The target was sheep (Ovis aries) interleukin-4: HKCDITLEEIIKTLNILTSRKNSCMELPVADVFAAPKNATEKETFCRAGIELRRIYRSHMCLNKFLGGLDRNLSSLASKTCSVNEAKTSTSTLRDLLERLKTIMREKYSKC

The starting antibody Fv, numbered sequentially along each chain, was: VH: QVQLVQSGAEVKKPGASVKVSCKAFGYTLTDYDMHWVRQAPGQGLEWVGWIDEDDDKIRYAQKFQGRVTMTRDTSISTAYMELSRLRSDDTAVYYCARLPLLTRGKRDSWGQGTMVTVSS VL: DIQMTQSPSSVSASVGDRVTIACQASQYIFSILNWYQQRPGKAPQLLIYKESTLYSGVPSRFSGSGSGTDFTLTINSLQPEDFATYYCQQNGPGTRTFGGGTKLEIK

Modelled complex:
């Protein structure tokens, strides 16, 4: 069983992003991992993609990396996810990306 | 308290098979991957393979492919490793291990080891 | 499969010394690298996971670093209980690979 080259690209992009001292990394994002508690992994990745798109469309930093991450993440995400949810807690872009990195490294290790 | 208890030492002739058992206490066997790692006398650790916490995935190190079978019996909380067509260079201590998952953050746990000696 | 090469294979050191152990992968490690400590006659124990995170109860004199292909374990003030064999271990895709080990001996 071979791992998807998409996971390798995602992990490389996350390593680059999380190693940077960039103020955009402190921008607020919805905490997609906090709720809903029973969300599937694909739904969580879909919501993460929404937050990434919001950031790189609204701000002029990290666009190349976040756009690439969004495209690759979309292959692992559900096609749609609920956008009408009640307000969730917030975290930072850095926290979101660190959580994604942990998840992707674990997925890759089990390929 | 998590504990892994392995079957006793075995002496085998070349060409035979050995089946080592590993009984788990203090956790549900199917909640974690079970790894098997061996160590020849005076040598380093060598990963043999794993049986995934989900019941569909088993992985063997390429070196052992075709000679090793890993199974588990969840009704008695026991994992097994069977190695066939034994050679003298299969002489080693064989460990079962529950290794940590990033998403669960639990401590590693190792069996006490089972010495398998292959001699003519 | 990914090969993990540790250096040195053994080291003699005195209490209080700083010791550095290197681990090199034959390919880029996209997943995780861990470090294990093994005392004679005992099963290994996890020391550092995810390159640099000390496992619970591990003294702060231990540190890990590195990414990609080059990884390092450092002990900053060697204590008598640190004399053991140390292994790096990578979590590759569907595999696990240990380094050859580094035996740390008292001078």
């Amino acid at each position: 069983h071979k791992c998807d080259i998409t996971l390798e690209e995602i992990i490389k992009t996350l390593n680059i992003l999380t190693s940077r001292k960039n103020s955009c990394m402190e921008l607020p994002v919805a905490d997609v991992f906090a709720a809903p508690k029973n969300a599937t992994e694909k739904e969580t990745f879909c919501r993460a993609g929404i937050e990434l798109r919001r950031i790189y469309r609204s701000h002029m930093c990290l666009n190349k990396f976040l756009g690439g991450l969004d495209r690759n993440l979309s292959s692992l995400a559900s096609k749609t996810c609920s956008v009408n949810e009640a307000k969730t807690s917030t975290s930072t872009l850095r926290d979101l990306l660190e959580r994604l990195k942990t998840i992707m490294r674990e997925k890759y290790s089990k390929c | 308290q998590v504990q892994l208890v392995q079957s006793g030492a075995e002496v085998k002739k070349p060409g035979a098979s050995v089946k080592v058992s590993c009984k788990a206490f203090g956790y549900t066997l199917t909640d974690y991957d079970m790894h098997w790692v061996r160590q020849a006398p005076g040598q380093g650790l060598e990963w043999v393979g794993w049986i995934d916490e989900d019941d569909d995935k088993i992985r063997y190190a390429q070196k052992f492919q075709g000679r090793v079978t890993m199974t588990r019996d969840t009704s008695i909380s026991t994992a097994y490793m069977e190695l066939s067509r034994l050679r003298s260079d299969d002489t080693a201590v064989y460990y079962c291990a529950r290794l940590p998952l990033l998403t669960r953050g639990k401590r590693d746990s190792w069996g006490q080891g089972t010495m398998v000696t292959v001699s003519s | 499969d990914i090969q993990m090469t540790q250096s040195p294979s053994s080291v003699s050191a005195s209490v209080g010394d700083r010791v550095t152990i290197a681990c090199q992968a034959s390919q880029y490690i996209f997943s995780i690298l861990n470090w294990y400590q093994q005392r004679p006659g005992k099963a290994p124990q996890l020391l550092i996971y995810k390159e640099s995170t000390l496992y619970s109860g591990v003294p702060s004199r231990f540190s890990g670093s590195g990414s990609g292909t080059d990884f390092t374990l450092t002990i900053n003030s060697l204590q008598p209980e640190d004399f053991a064999t140390y292994y790096c271990q990578q979590n590759g895709p569907g595999t696990r690979t240990f380094g050859g080990g580094t035996k740390l001996e008292i001078k």

All structures and effects described here came from computation, and none was measured in an experiment.

The first mutant changed VL Ile29 to Thr, VL Phe30 to Val and VL Pro93 to Lys. The isoleucine had no lasting contact, the phenylalanine lay against target Glu8, Ile11, Lys12 and Tyr108, and the proline against target Cys3 and Tyr108. The modelled interaction got slightly stronger, and all three changes were kept. The valine preserved the packing and added a backbone hydrogen bond to target Arg105. The lysine met target Asp4, bonded backbone to backbone with Tyr108 and formed a salt bridge with Glu8, so its charge probably suited this acidic patch.

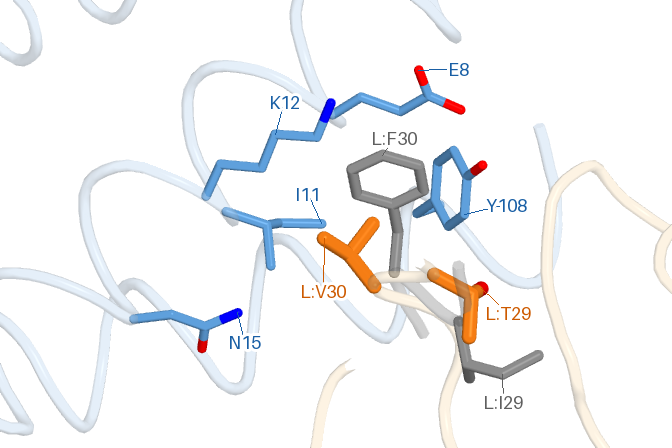
VL Phe30 to Val and VL Ile29 to Thr (old side chains gray, new orange), with target Glu8, Ile11, Lys12 and Tyr108 (blue). In every panel, a dashed line is a polar contact in that particular model; the text follows the consensus of the predictions, so the two can differ.

VH Glu53 to Asn and VL Glu51 to Gly replaced acids paired with target Lys110 and Arg105, respectively. By the model, this mutant was less likely to bind than the best design so far, and it was dropped. Neither new residue held a contact. VH Asp52 picked up target Lys110, but apparently could not make up for two lost salt bridges.

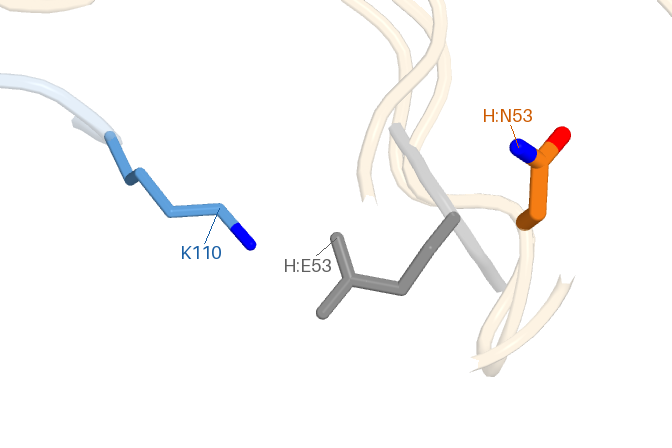
VH Glu53 to Asn, with target Lys110.

The next mutant combined VH Asp108 to Ala, VL Ser31 to Gly, VL Tyr55 to Gln and VL Arg96 to Ser. Only the serine and arginine had steady contacts, hydrogen bonds to target Arg105 and Ser109, respectively. Predicted binding hardly moved, and the changes were not kept. Glycine retained the first bond, which needed only its backbone. The arginine's bond disappeared, suggesting that it was dispensable here.

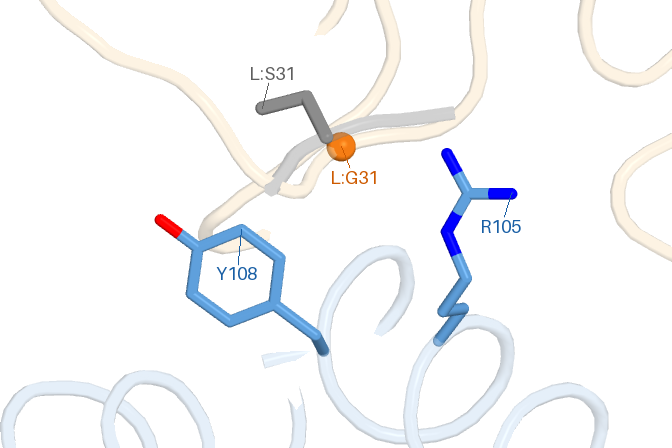
VL Ser31 to Gly, with target Arg105 and Tyr108.

Four VL changes came together: Val30 to Met, Lys50 to Arg, Glu51 to Tyr and Lys93 to Trp. In that order, the old residues had packed around target Ile11, grazed Thr102, and paired with Arg105 and with Glu8. The modelled interaction became far weaker, and the mutant was discarded. No reliable binding position emerged, although replacing two salt-bridging residues with bulky aromatics was a plausible cause.

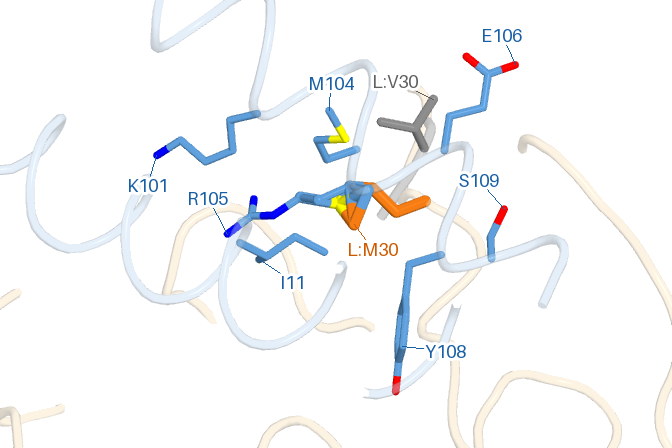
VL Val30 to Met, with the old binder overlaid on the new pose, near target Ile11, Met104, Arg105 and Tyr108.

VH Asp33 to Tyr, VH Asp52 to Trp and VL Lys93 to Phe followed. The first aspartate had paired with target Lys110, the second had brushed it, and the lysine had paired with target Glu8. The model rated binding less likely, so none was retained. The antibody sat differently, with the tyrosine on target Ile5, the tryptophan just reaching Cys3 and the phenylalanine on Ile5 and Glu9. The lost charges had probably helped to set its orientation.

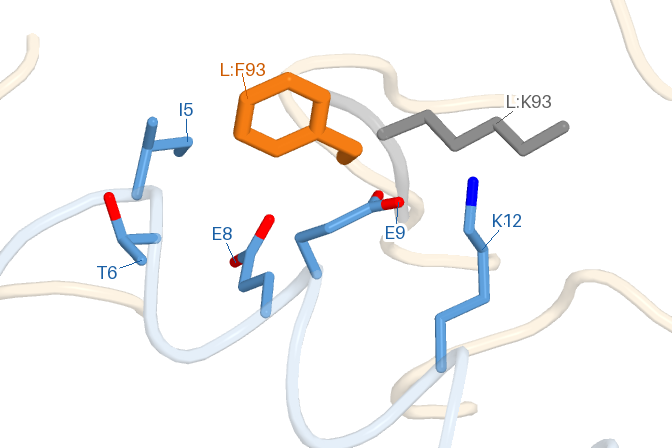
VL Lys93 to Phe, with the old binder overlaid on the new pose, near target Ile5, Glu8 and Glu9.

Another mutant carried VH Leu101 to Glu, VL Tyr28 to Leu, VL Leu33 to Asp and VL Arg96 to Leu. The originals had touched target Lys110, Lys12, Arg105 (faintly) and Ser109, respectively. It was much less likely to bind, by the model, and was set aside. Its placement was too uncertain for contacts to explain why.

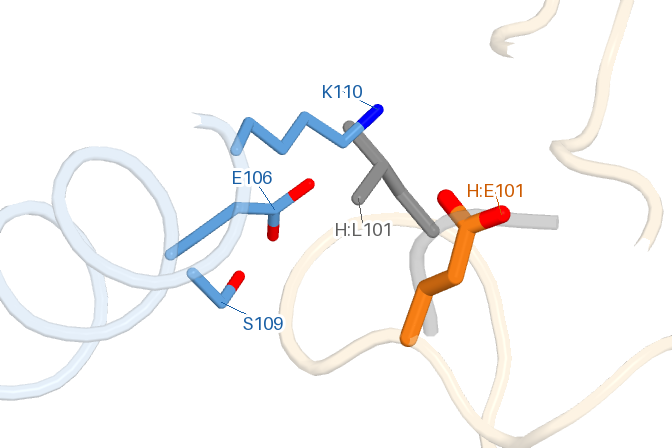
VH Leu101 to Glu, with target Glu106, Ser109 and Lys110.

VH Thr103 to His, VL Val30 to Glu and VL Gly94 to Ser altered residues touching target Glu106, the patch around Ile11 and the Ser109 backbone, respectively. A weaker modelled interaction ruled these changes out. The histidine and serine added hydrogen bonds to target Glu106 and Cys111, but the glutamate lost the valine's packing against target Glu8 and Lys12. Repulsion from target Glu8 may have outweighed the new bonds.

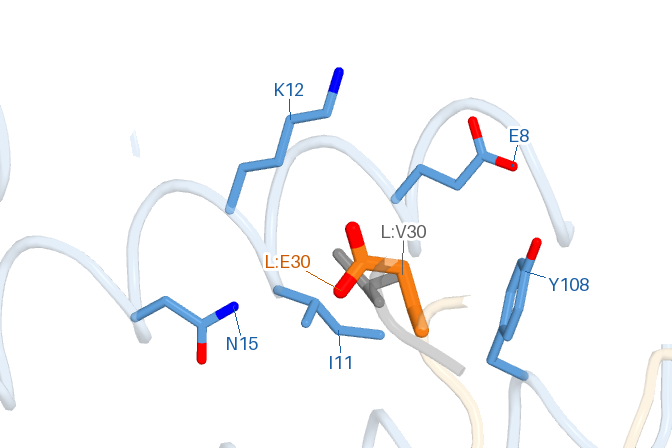
VL Val30 to Glu, with target Glu8, Ile11, Lys12 and Tyr108.

Next came VH Asp108 to Glu, VL Val30 to Phe and VL Thr95 to Leu. The aspartate had no stable contact, the valine lay by target Ile11 and bonded to Arg105, and the threonine grazed target Ser109. Binding became less likely in the model, and the best design so far stood. The phenylalanine lost contact with target Lys12 and Arg105, while target Lys2 paired with VH Asp55 but also approached VH Lys57. The lost contacts and neighbouring positive charges may both have contributed.

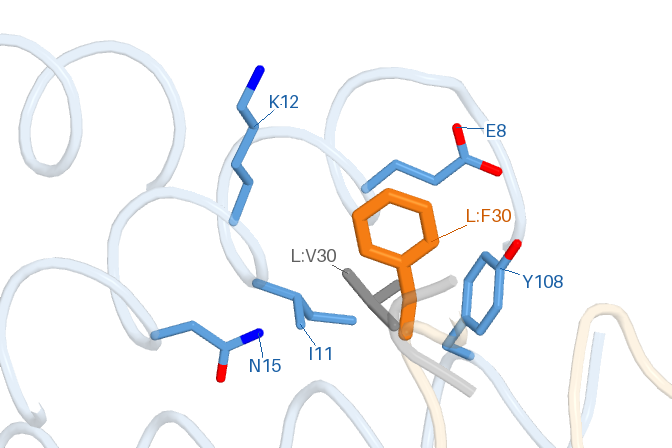
VL Val30 to Phe, with target Glu8, Ile11, Lys12 and Tyr108.

VH Thr103 to Trp was tried with VL Ser31 to Ala, VL Asn91 to Ser and VL Arg96 to Tyr. The threonine had rested on target Glu106 and the serine backbone had bonded to target Arg105, while the asparagine had skimmed target Ser109 and the arginine had bonded to it. The modelled interaction weakened sharply, and the mutant was abandoned. The model could not place the antibody reliably, leaving the cause open, though the two new aromatics may have crowded the target helix.

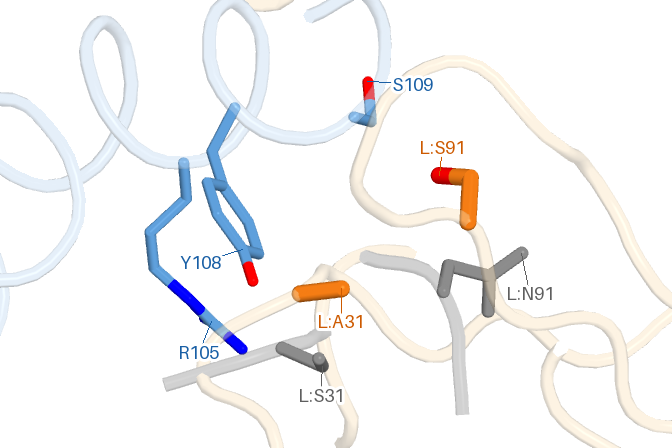
VL Ser31 to Ala and VL Asn91 to Ser, with target Arg105, Tyr108 and Ser109.

VL Val30 to Phe, beside target Ile11, recurred alongside VH Leu101 to Thr and VH Thr103 to Ser, whose old side chains had rested on target Lys110 and Glu106, respectively. The modelled interaction stayed about level, and nothing was carried forward. This time the phenylalanine kept touching target Lys12. The serine and the VH Leu102 backbone bonded to target Glu106, perhaps offsetting losses such as the packing of VL Ile32 against target Arg105.

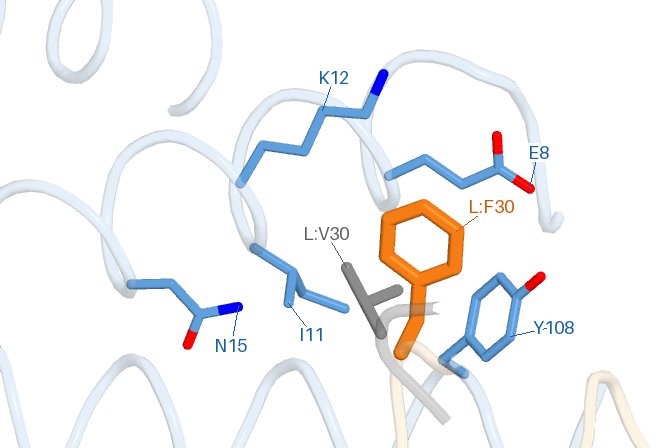
VL Val30 to Phe, with target Glu8, Ile11, Lys12 and Tyr108.

VH Glu53 to Asp shortened an acid paired with target Lys110, and VL Ser31 to Ala trimmed a residue whose backbone bonded to target Arg105. This mutant was more likely to bind, by the model, and became the best design so far. Both contacts survived, and the VH Thr103 backbone gained a hydrogen bond to target Glu106. The smaller side chains may have let the loops settle against the helix, but neither change was tested alone.

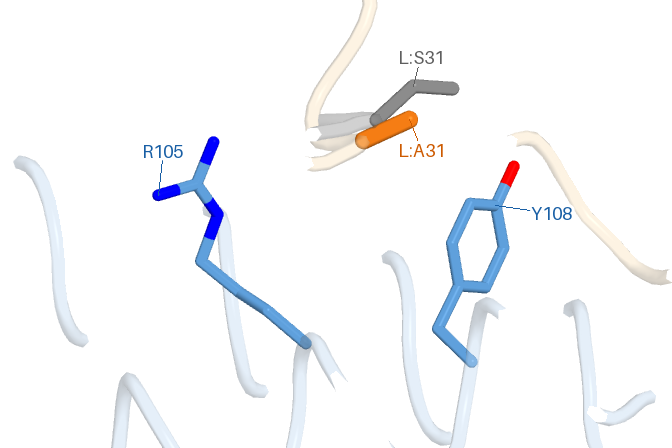
VL Ser31 to Ala, with target Arg105 and Tyr108.

VL Asn91 to Ser and VL Thr95 to Leu involved two residues in glancing contact with target Ser109. The predicted likelihood of binding was essentially unchanged, so the pair was not adopted. Both new residues still only skimmed that serine, which probably limited their influence. Extra packing of VH Thr103 on target Ile103 and of VL Arg96 on target Ser109 brought no evident benefit.

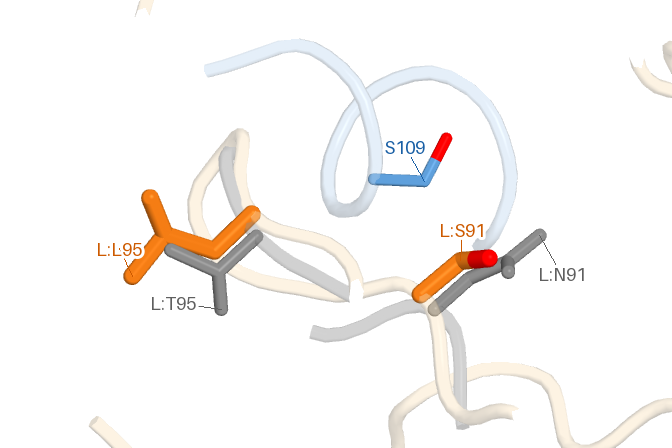
VL Asn91 to Ser and VL Thr95 to Leu, with target Ser109.

A further mutant joined VH Arg59 to Ile and VH Leu101 to Glu with VL Val30 to Met and VL Glu51 to Tyr. The arginine had bonded to the backbone of target Cys111, and the leucine had brushed target Glu106, Ser109 and Lys110. The valine had packed around target Ile11, and the glutamate had paired with target Arg105. In the model, binding became far less likely, and all four changes were dropped. No dependable complex was predicted, so the lost salt bridge and a new acid near target Glu106 were only possible explanations.

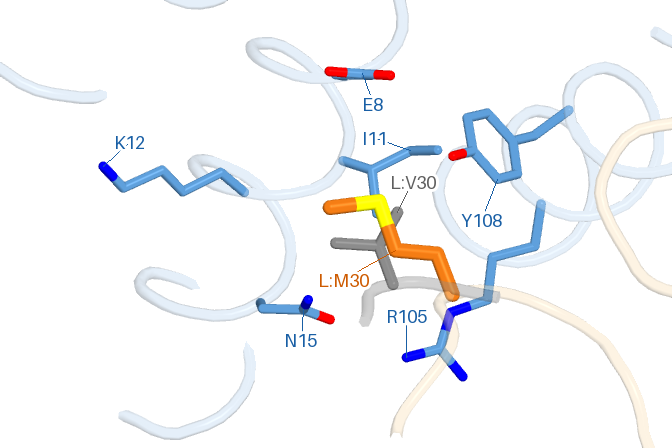
VL Val30 to Met, with target Glu8, Ile11, Lys12, Arg105 and Tyr108.

VH Leu29 to Ile, VH Pro100 to Leu and VH Leu101 to Ser were combined with VL Asn91 to Ser. The first two positions had no persistent contact, while VH Leu101 lightly touched target Glu106, Ser109 and Lys110, and the asparagine grazed target Ser109. The modelled interaction grew slightly stronger, and all four changes were kept. VH Ser101 formed a hydrogen bond to target Glu106, VH Thr103 settled against target Ile103 and VL Ala31 against target Ser109, although VL Val30 lost target Ile11, Arg105 and Tyr108. A small hydroxyl group plausibly suited the target's acid, but the accompanying changes may have mattered, since threonine at VH position 101 had made no such bond.

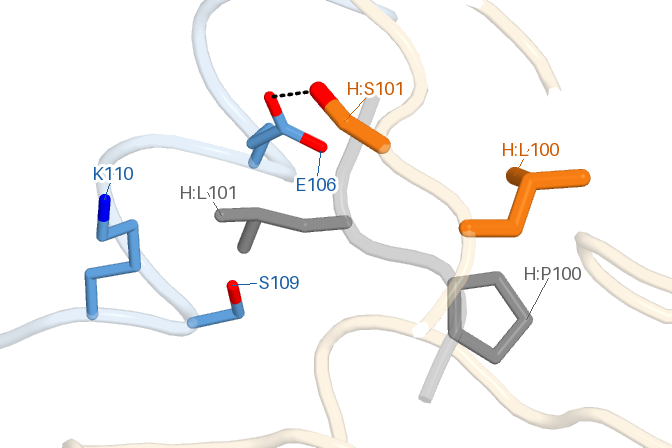
VH Leu101 to Ser and VH Pro100 to Leu, with target Glu106, Ser109 and Lys110.

That mutant was the best overall and, by the model, far more likely to bind than the starting antibody, although its interface was predicted with only moderate confidence. Its sequence was: VH: QVQLVQSGAEVKKPGASVKVSCKAFGYTITDYDMHWVRQAPGQGLEWVGWIDDDDDKIRYAQKFQGRVTMTRDTSISTAYMELSRLRSDDTAVYYCARLLSLTRGKRDSWGQGTMVTVSS VL: DIQMTQSPSSVSASVGDRVTIACQASQYTVAILNWYQQRPGKAPQLLIYKESTLYSGVPSRFSGSGSGTDFTLTINSLQPEDFATYYCQQSGKGTRTFGGGTKLEIK

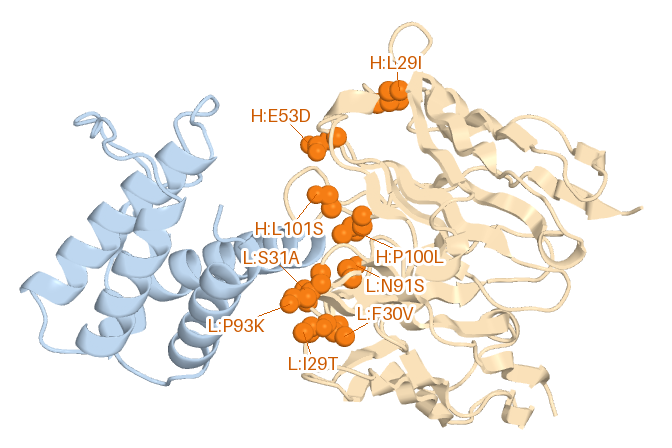
The final complex, with the target pale blue, the binder pale orange and side chains differing from the start as orange spheres.

Overall, the predictions favored matching charges around the target helix running from Thr102 to Lys110. Aspartates at VH positions 33 and 53 paired with target Lys110, against which VH Trp50 packed. VL Glu51 paired with target Arg105, and VL Lys93 reached target Asp4 and Glu8 on the neighbouring helix. Small hydroxyl side chains at VH positions 101 and 103 bonded to target Glu106, and VL Lys50 to target Thr102, while VH Leu102 and VL Ile32 supplied nonpolar packing. Small residues sufficed at VL positions 31 and 94, whose backbones bonded to target Arg105 and Ser109. The predictions disfavored mutants that exchanged salt-bridging residues for neutral or aromatic ones, or that put glutamate near target acids, at VL position 30 or VH position 101. Because changes always came in groups, these preferences for individual positions remained inferences.